A leucine set among the acidic side chains of a helix marks this site on a bacterial nucleotidyltransferase, the target of the nanobody described here. Structures and outcomes alike are computed rather than measured, with each effect on binding inferred from a predicted complex.

Target sequence: MKLDLTSLEKALKSYENALGFAKERLNNPVSSVESNVVKAGVIQNFEFTYELCWKFMKRWLEFNLMPGLLDGVSRKELFRHALEHKLILDFNTWVKYHELRNTTSHTYNYEIAEEIYEMADEFFLDAKHLYQMIEAKNE

Starting nanobody: DVQLQESGGGLVQAGGSLRLSCAASGSTVPLYGMGWWRQAPGKEREFVARISSRGRTLLADSVKGRFTISIDSAENTLALQMNRLKPEDTAVYYCFAIGSKLYWGQGTQVTVSS

Co-folded model of the target and the binder:
């Protein structure tokens, strides 16, 4: 059975739109309120897209290897499997995305929000790569 | 649309070096990163290296310590410095860029003789 990637595809498009808007809008000086609102949009798209990425990694791995294989494993163990099966390019990068996502779940923090914004382009590249690898292997 | 042109490929002895370049031209659509993939005869295309628009790099494990990816701001070109080349580095090297879609160059041949 082929995985339905529609939700991930939509998330990537929303994320791309948020990134494009932020790059255009923040290319010139703007108020701190406008900057914060624009960056919050990017951060929310990061959070949503990140959640879909690891869920699709898990679904693909369980579908293609063994149902229940990844029950109860840590996110790091999931990423190790994803790397082994060439769904992702780098383990440590995805561990960093997980750490950033976890921190936002606990408290709002300007420093963490800024760090996510600084990584936003790199995350888009990695999430898009994941989508393309799953799509190519979705025979 | 973005057009990508690779250059710098060729024949080199094992242990040698090559520098690949990729010039991007065309529309001014946003790009989020650029990089290199390679394909040896009869093998699947393999990731080599990428650099994000913010300058952060990622290299495949097989080339870490030997290859360096950079943007040449003076010439507005992507570069791949390949040192200590091995016969297994022999492949067609494709430049890619990531924007609203993936853009690919036509490829440049790198051949490493033993």
């Amino acid at each position: 059975m082929k995985l339905d990637l529609t939700s991930l595809e939509k998330a990537l498009k929303s994320y791309e739109n948020a990134l494009g808007f932020a790059k255009e809008r923040l290319n010139n000086p703007v108020s701190s309120v406008e900057s914060n609102v624009v960056k919050a949009g990017v951060i929310q798209n990061f959070e949503f897209t990140y959640e879909l990425c690891w869920k699709f990694m898990k679904r693909w791995l369980e579908f293609n290897l063994m149902p229940g294989l990844l029950d109860g494993v840590s996110r790091k163990e999931l990423f190790r499997h994803a790397l082994e099966h060439k769904l992702i390019l780098d383990f440590n990068t995805w561990v960093k995305y997980h750490e950033l996502r976890n921190t936002t779940s606990h408290t709002y923090n300007y420093e963490i929000a800024e760090e996510i914004y600084e990584m936003a382009d790199e995350f888009f590249l990695d999430a898009k790569h994941l989508y393309q690898m799953i799509e190519a292997k979705n025979e | 649309d973005v057009q990508l042109q690779e250059s710098g490929g060729g024949l080199v002895q094992a242990g040698g070096s090559l520098r690949l370049s990729c010039a991007a031209s065309g529309s001014t659509v946003p790009l989020y990163g650029m990089g290199w993939w390679r394909q040896a005869p009869g093998k699947e295309r393999e990731f080599v290296a990428r650099i994000s628009s913010r300058g952060r790099t990622l290299l495949a494990d097989s080339v870490k310590g030997r290859f360096t990816i950079s943007i040449d701001s003076a010439e507005n070109t992507l570069a791949l410095q390949m040192n200590r080349l091995k016969p297994e580095d022999t492949a067609v090297y494709y430049c890619f860029a990531i924007g609203s879609k993936l853009y690919w160059g036509q490829g440049t041949q790198v051949t490493v003789s033993s």

Numbering runs sequentially along each chain, not by an antibody scheme. The leucine is target L125, and its acidic neighbours are E118, D121, E122 and D126. Each mutant is made from, and compared with, the current lead, initially the starting nanobody.

G99L, in CDR3, is predicted to diminish binding. The glycine only grazes target E16, and the leucine mutant cannot be placed reliably. The loop may need glycine's small size or backbone freedom.

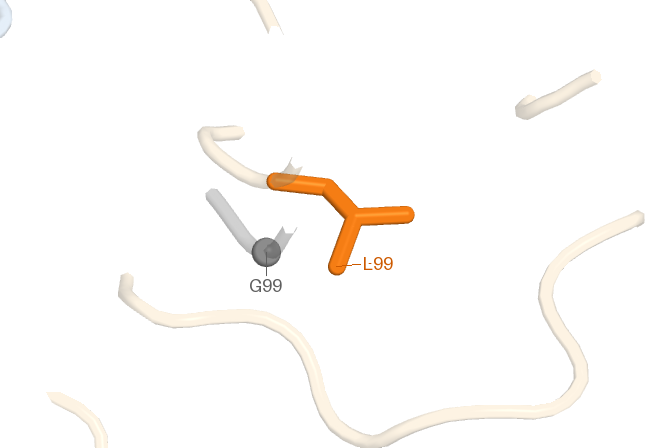
G99L is shown with no target residue near enough to draw; close-ups colour the old side chain gray, the new one orange and target residues blue. These views use one predicted model apiece and draw its polar contacts as dashes; the text follows the consensus of the predictions, so the two can differ.

L58F+G99Y ranks lower. L58, in CDR2, rests against target loop residues L89 and D90, and with both aromatic rings introduced no dependable pose emerges. Either swap could be responsible.

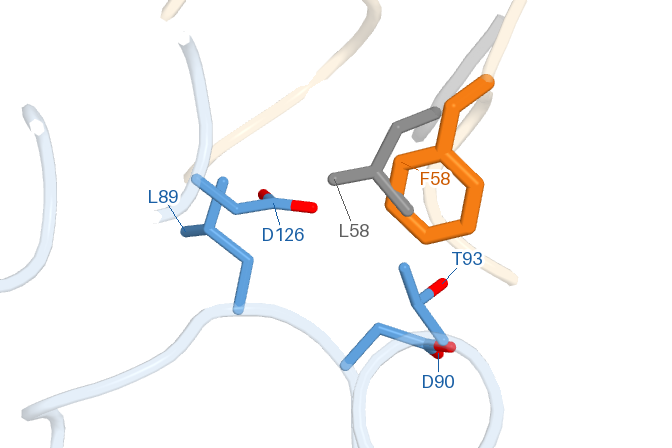
L58F is shown with target L89, D90, T93 and D126.

With Y32R, in CDR1, computed binding goes down. The tyrosine lies against target E16, L19, K23 and F124, whereas the mutant's placement is uncertain. Arginine could in principle pair with E16, but this partly hydrophobic patch probably suits a ring better.

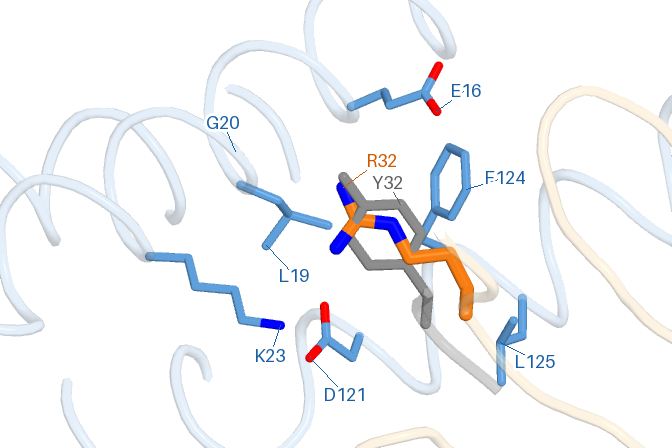
Y32R is shown with target E16, L19, G20, K23, D121, F124 and L125.

R56S, in CDR2, is predicted to boost binding and becomes the current lead. Arginine packs against target M119 and E122 and forms a salt bridge with the latter; serine keeps only a hydrogen bond to E122. The pose also shifts. Binder Y32 gains a hydrogen bond to target E16 and leaves K23, binder W37 moves from target H129 to K86 and L89, and binder S53 loses its hydrogen bond to target D121. The benefit may come from this resettling more than from serine's own contact.

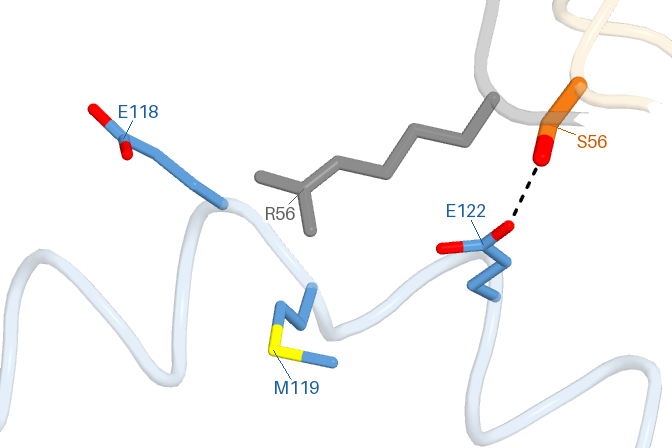
R56S is shown with target E118, M119 and E122.

Predicted affinity is far lower for R50Y+F96A. In the current lead, R50 of CDR2 touches target L89 and L125 and forms a salt bridge with D126, while F96 of CDR3 meets target H129. The mutant has no credible pose, which could reflect the lost charge, the lost ring or both.

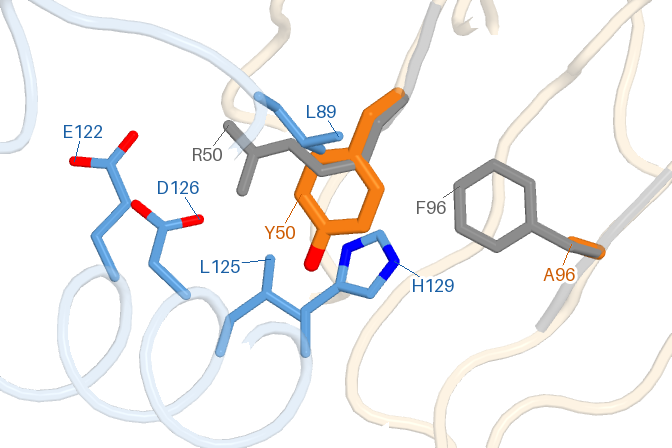
R50Y+F96A is laid onto the earlier design's pose, beside target L89, E122, L125, D126 and H129.

L58N is expected to hurt. Asparagine trades leucine's packing against target L89 and D90 for a hydrogen bond to T93, and binder W37, S56 and F96 lose their contacts with target K86, E122 and H129, respectively. A polar contact seems a poor substitute for nonpolar packing here.

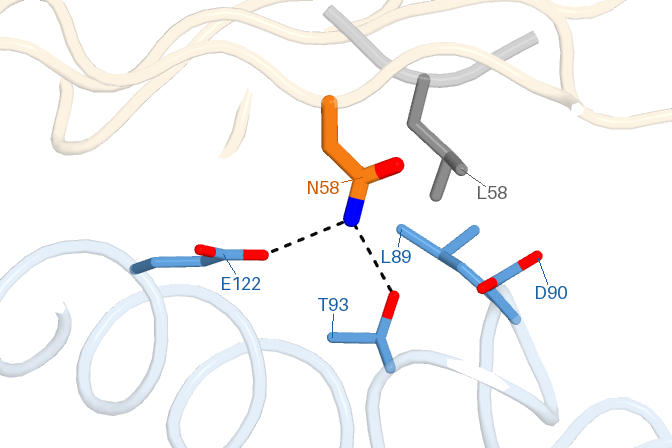
L58N is shown with target L89, D90, T93 and E122.

With G99F+S100G, computed binding goes down sharply. The G99 backbone hydrogen-bonds to target Q132, which binder S100 just brushes, and the mutant finds no convincing placement. A glycine one position along apparently cannot stand in for G99, although the two swaps are not separated.

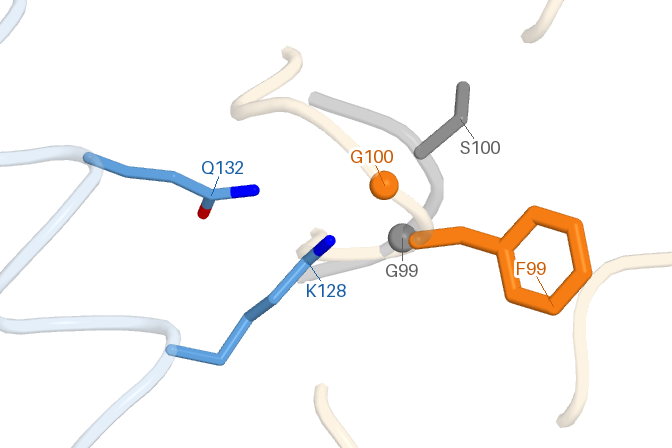
G99F+S100G is laid onto the earlier design's pose, beside target K128 and Q132.

L102Y, in CDR3, ranks higher and is carried forward with R56S. Leucine contacts target H129, whereas tyrosine lies against Q132, perhaps helped by its longer reach. Elsewhere, binder S53 regains its hydrogen bond to target D121, and binder R54 picks up target Y117. Binder W37 leaves target K86 and returns to H129, from which binder F96 and I98 withdraw.

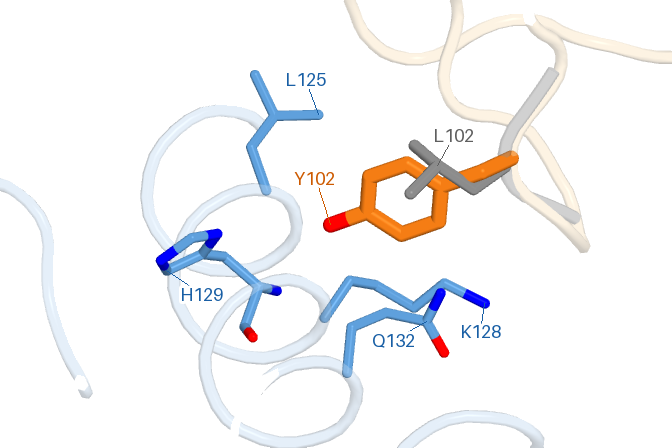
L102Y is shown with target L125, K128, H129 and Q132, the old binder laid onto the new pose.

L58W is predicted to diminish binding greatly. Leucine's fit against target L89 and D90 gives way to an unresolved pose, suggesting that the indole is too bulky for this spot.

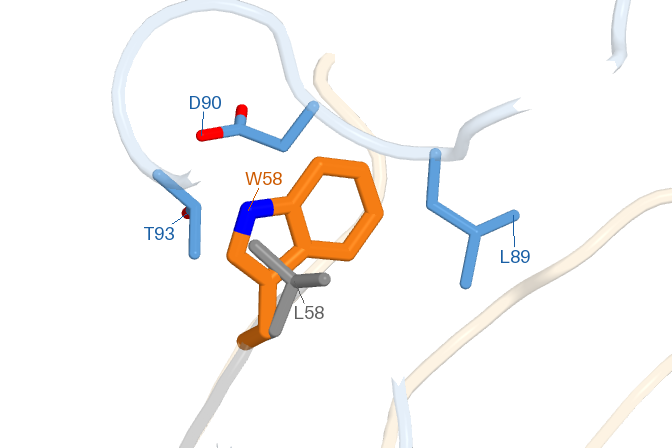
L58W is laid onto the earlier design's pose, beside target L89, D90 and T93.

R54D, in CDR2, ranks far lower. Arginine lies along target Y117, E118 and D121, and the aspartate mutant cannot be positioned with confidence. The two target carboxylates would plausibly repel the new negative charge.

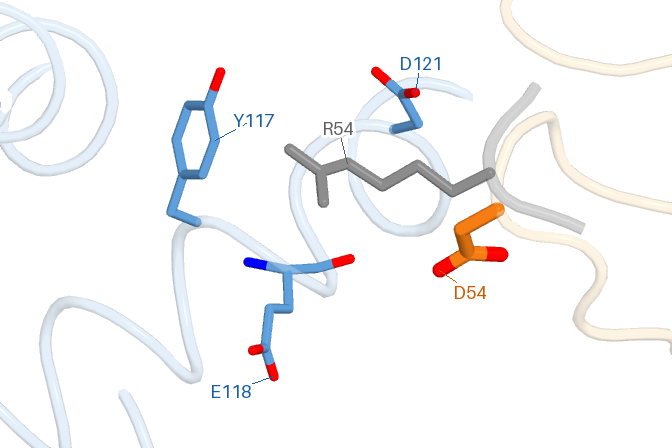
R54D is shown with target Y117, E118 and D121.

For R54V, predicted affinity is lower. Valine only skims target D121, and the salt bridge from binder E44 to target K86 disappears. The loss is milder than with aspartate, consistent with valine giving up reach and positive charge without adding repulsion.

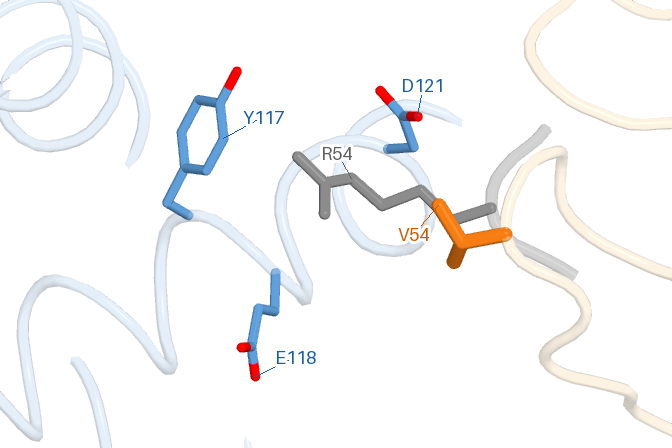
R54V is shown with target Y117, E118 and D121.

I51F+G99E is expected to hurt badly. I51, in CDR2, lightly touches target L125, as G99 does target E16, F124 and K128; neither replacement holds a consistent contact. Binder E44 also loses its salt bridge with target K86, and binder R54 leaves target Y117. These changes hardly explain so large a drop, which may involve altered loop shapes.

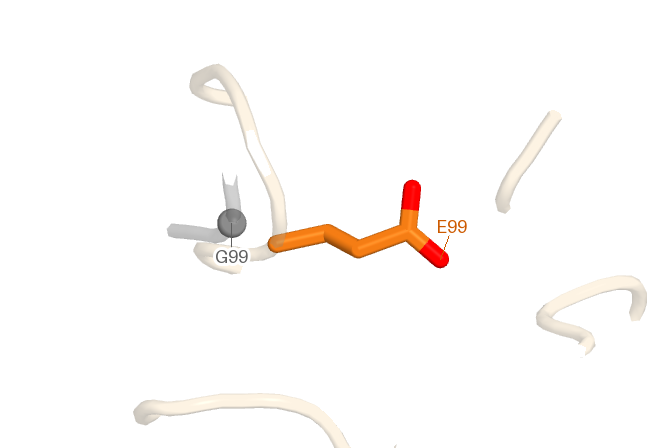
G99E is shown with no target residue near enough to draw.

Computed binding goes down steeply with L31D+S100V. L31, in CDR1, has no lasting target contact, while the S100 backbone hydrogen-bonds to target K128. The mutant yields no trustworthy pose, so the contacts leave the cause open; extra negative charge and a branched residue in CDR3 are both candidates.

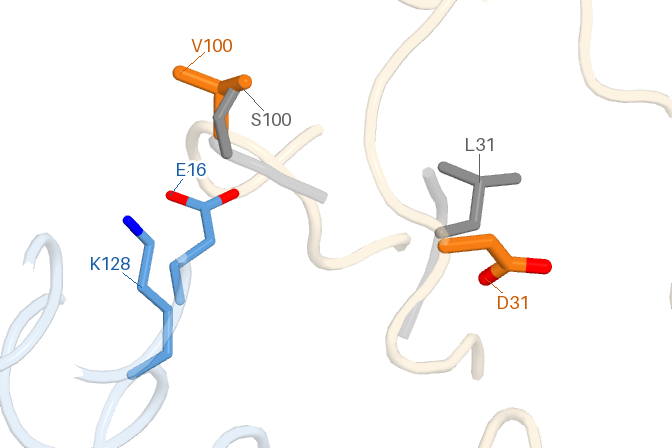
L31D+S100V is shown with target E16 and K128.

L58I ranks lower. Isoleucine keeps target L89 but lets go of D90. Binder W37 gains packing with target M133, and binder S52 and R54 gain hydrogen bonds to target E122 and the E118 backbone. Against this, binder E44, S53 and R54 lose target K86, D121 and Y117, respectively. Since the two side chains are isomers, shape seems to matter as well as hydrophobicity.

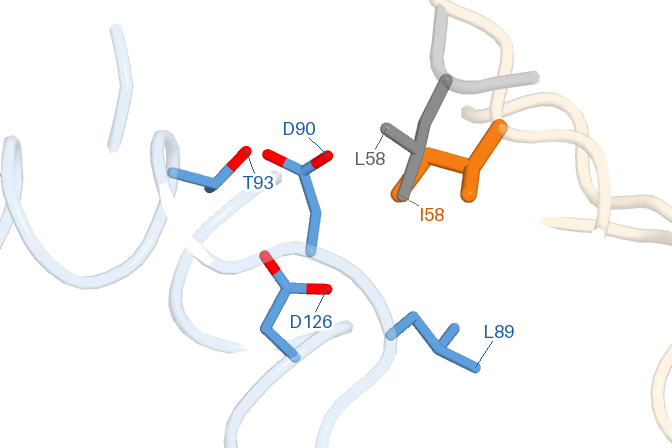
L58I is shown with target L89, D90, T93 and D126.

S100N is predicted to diminish binding. The backbone hydrogen bond to target K128 is lost, leaving only glancing contact with E16 and K128. The smaller serine may let the loop sit closer.

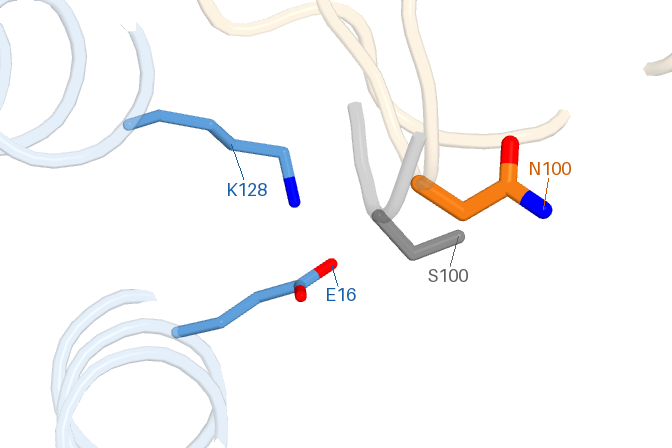
S100N is shown with target E16 and K128.

Predicted affinity is higher for S56F+Y102D, which becomes the current lead. F56 replaces serine's hydrogen bond with packing against target M119 and E122. D102 exchanges tyrosine's packing on target Q132 for a hydrogen bond to it and a salt bridge with K128. In addition, binder Y32 reaches target L125, binder S52 hydrogen-bonds to target E122, and the G99 backbone hydrogen-bonds to target K128. Both swaps look chemically well matched, but neither can be credited alone.

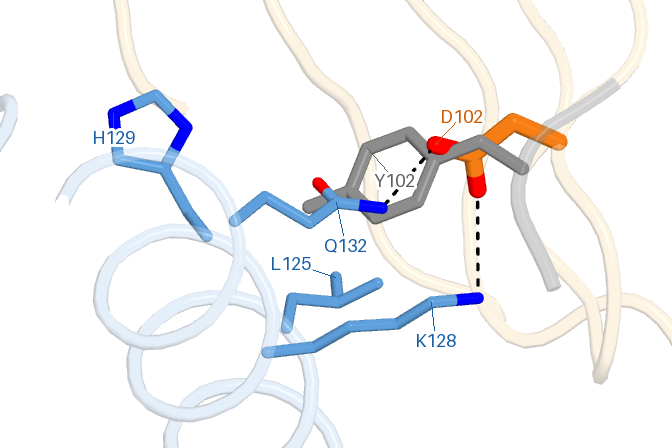
Y102D is shown with target L125, K128, H129 and Q132.

This mutant is the best design overall. It differs from the start by R56F+L102D, ranks far higher and has a confidently predicted interface.

Final nanobody: DVQLQESGGGLVQAGGSLRLSCAASGSTVPLYGMGWWRQAPGKEREFVARISSRGFTLLADSVKGRFTISIDSAENTLALQMNRLKPEDTAVYYCFAIGSKDYWGQGTQVTVSS

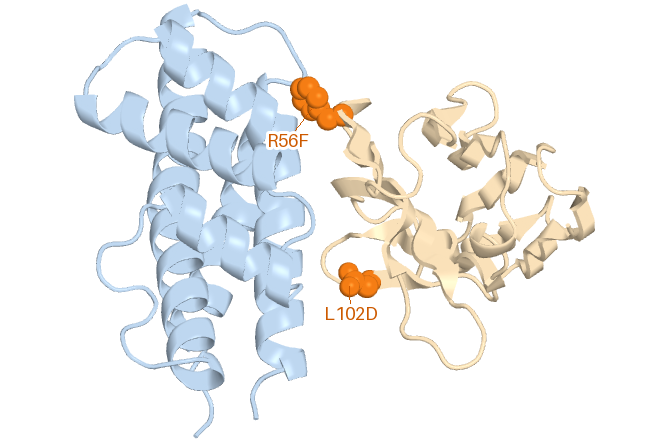
The whole final complex is shown with the target pale blue, the binder pale orange and the side chains changed by R56F+L102D as orange spheres.

The predictions favor a binder that meets the target's acidic helix with positive charges and hydrogen-bond donors from CDR2: R50 for target E122 and D126, R54 and S53 for D121, and S52 for E122. Packing surrounds these polar contacts, with binder Y32 on target F124 and L125, binder I98 on L125 and K128, and binder F47 and L58 on L89. The best-ranked combination adds an aromatic ring at binder position 56, against target M119, and a carboxylate at 102, facing target K128 and Q132. Small residues, glycine at 99 and serine at 100, are favored where the CDR3 backbone meets target K128.

The predictions argue against an acidic or short nonpolar residue at binder position 54, arginine at 32, and a polar, bulkier or differently branched replacement for L58. Larger side chains at 99 and 100 and the removal of R50 also look unfavorable, though much of that evidence, and all of it for R50, comes from paired swaps.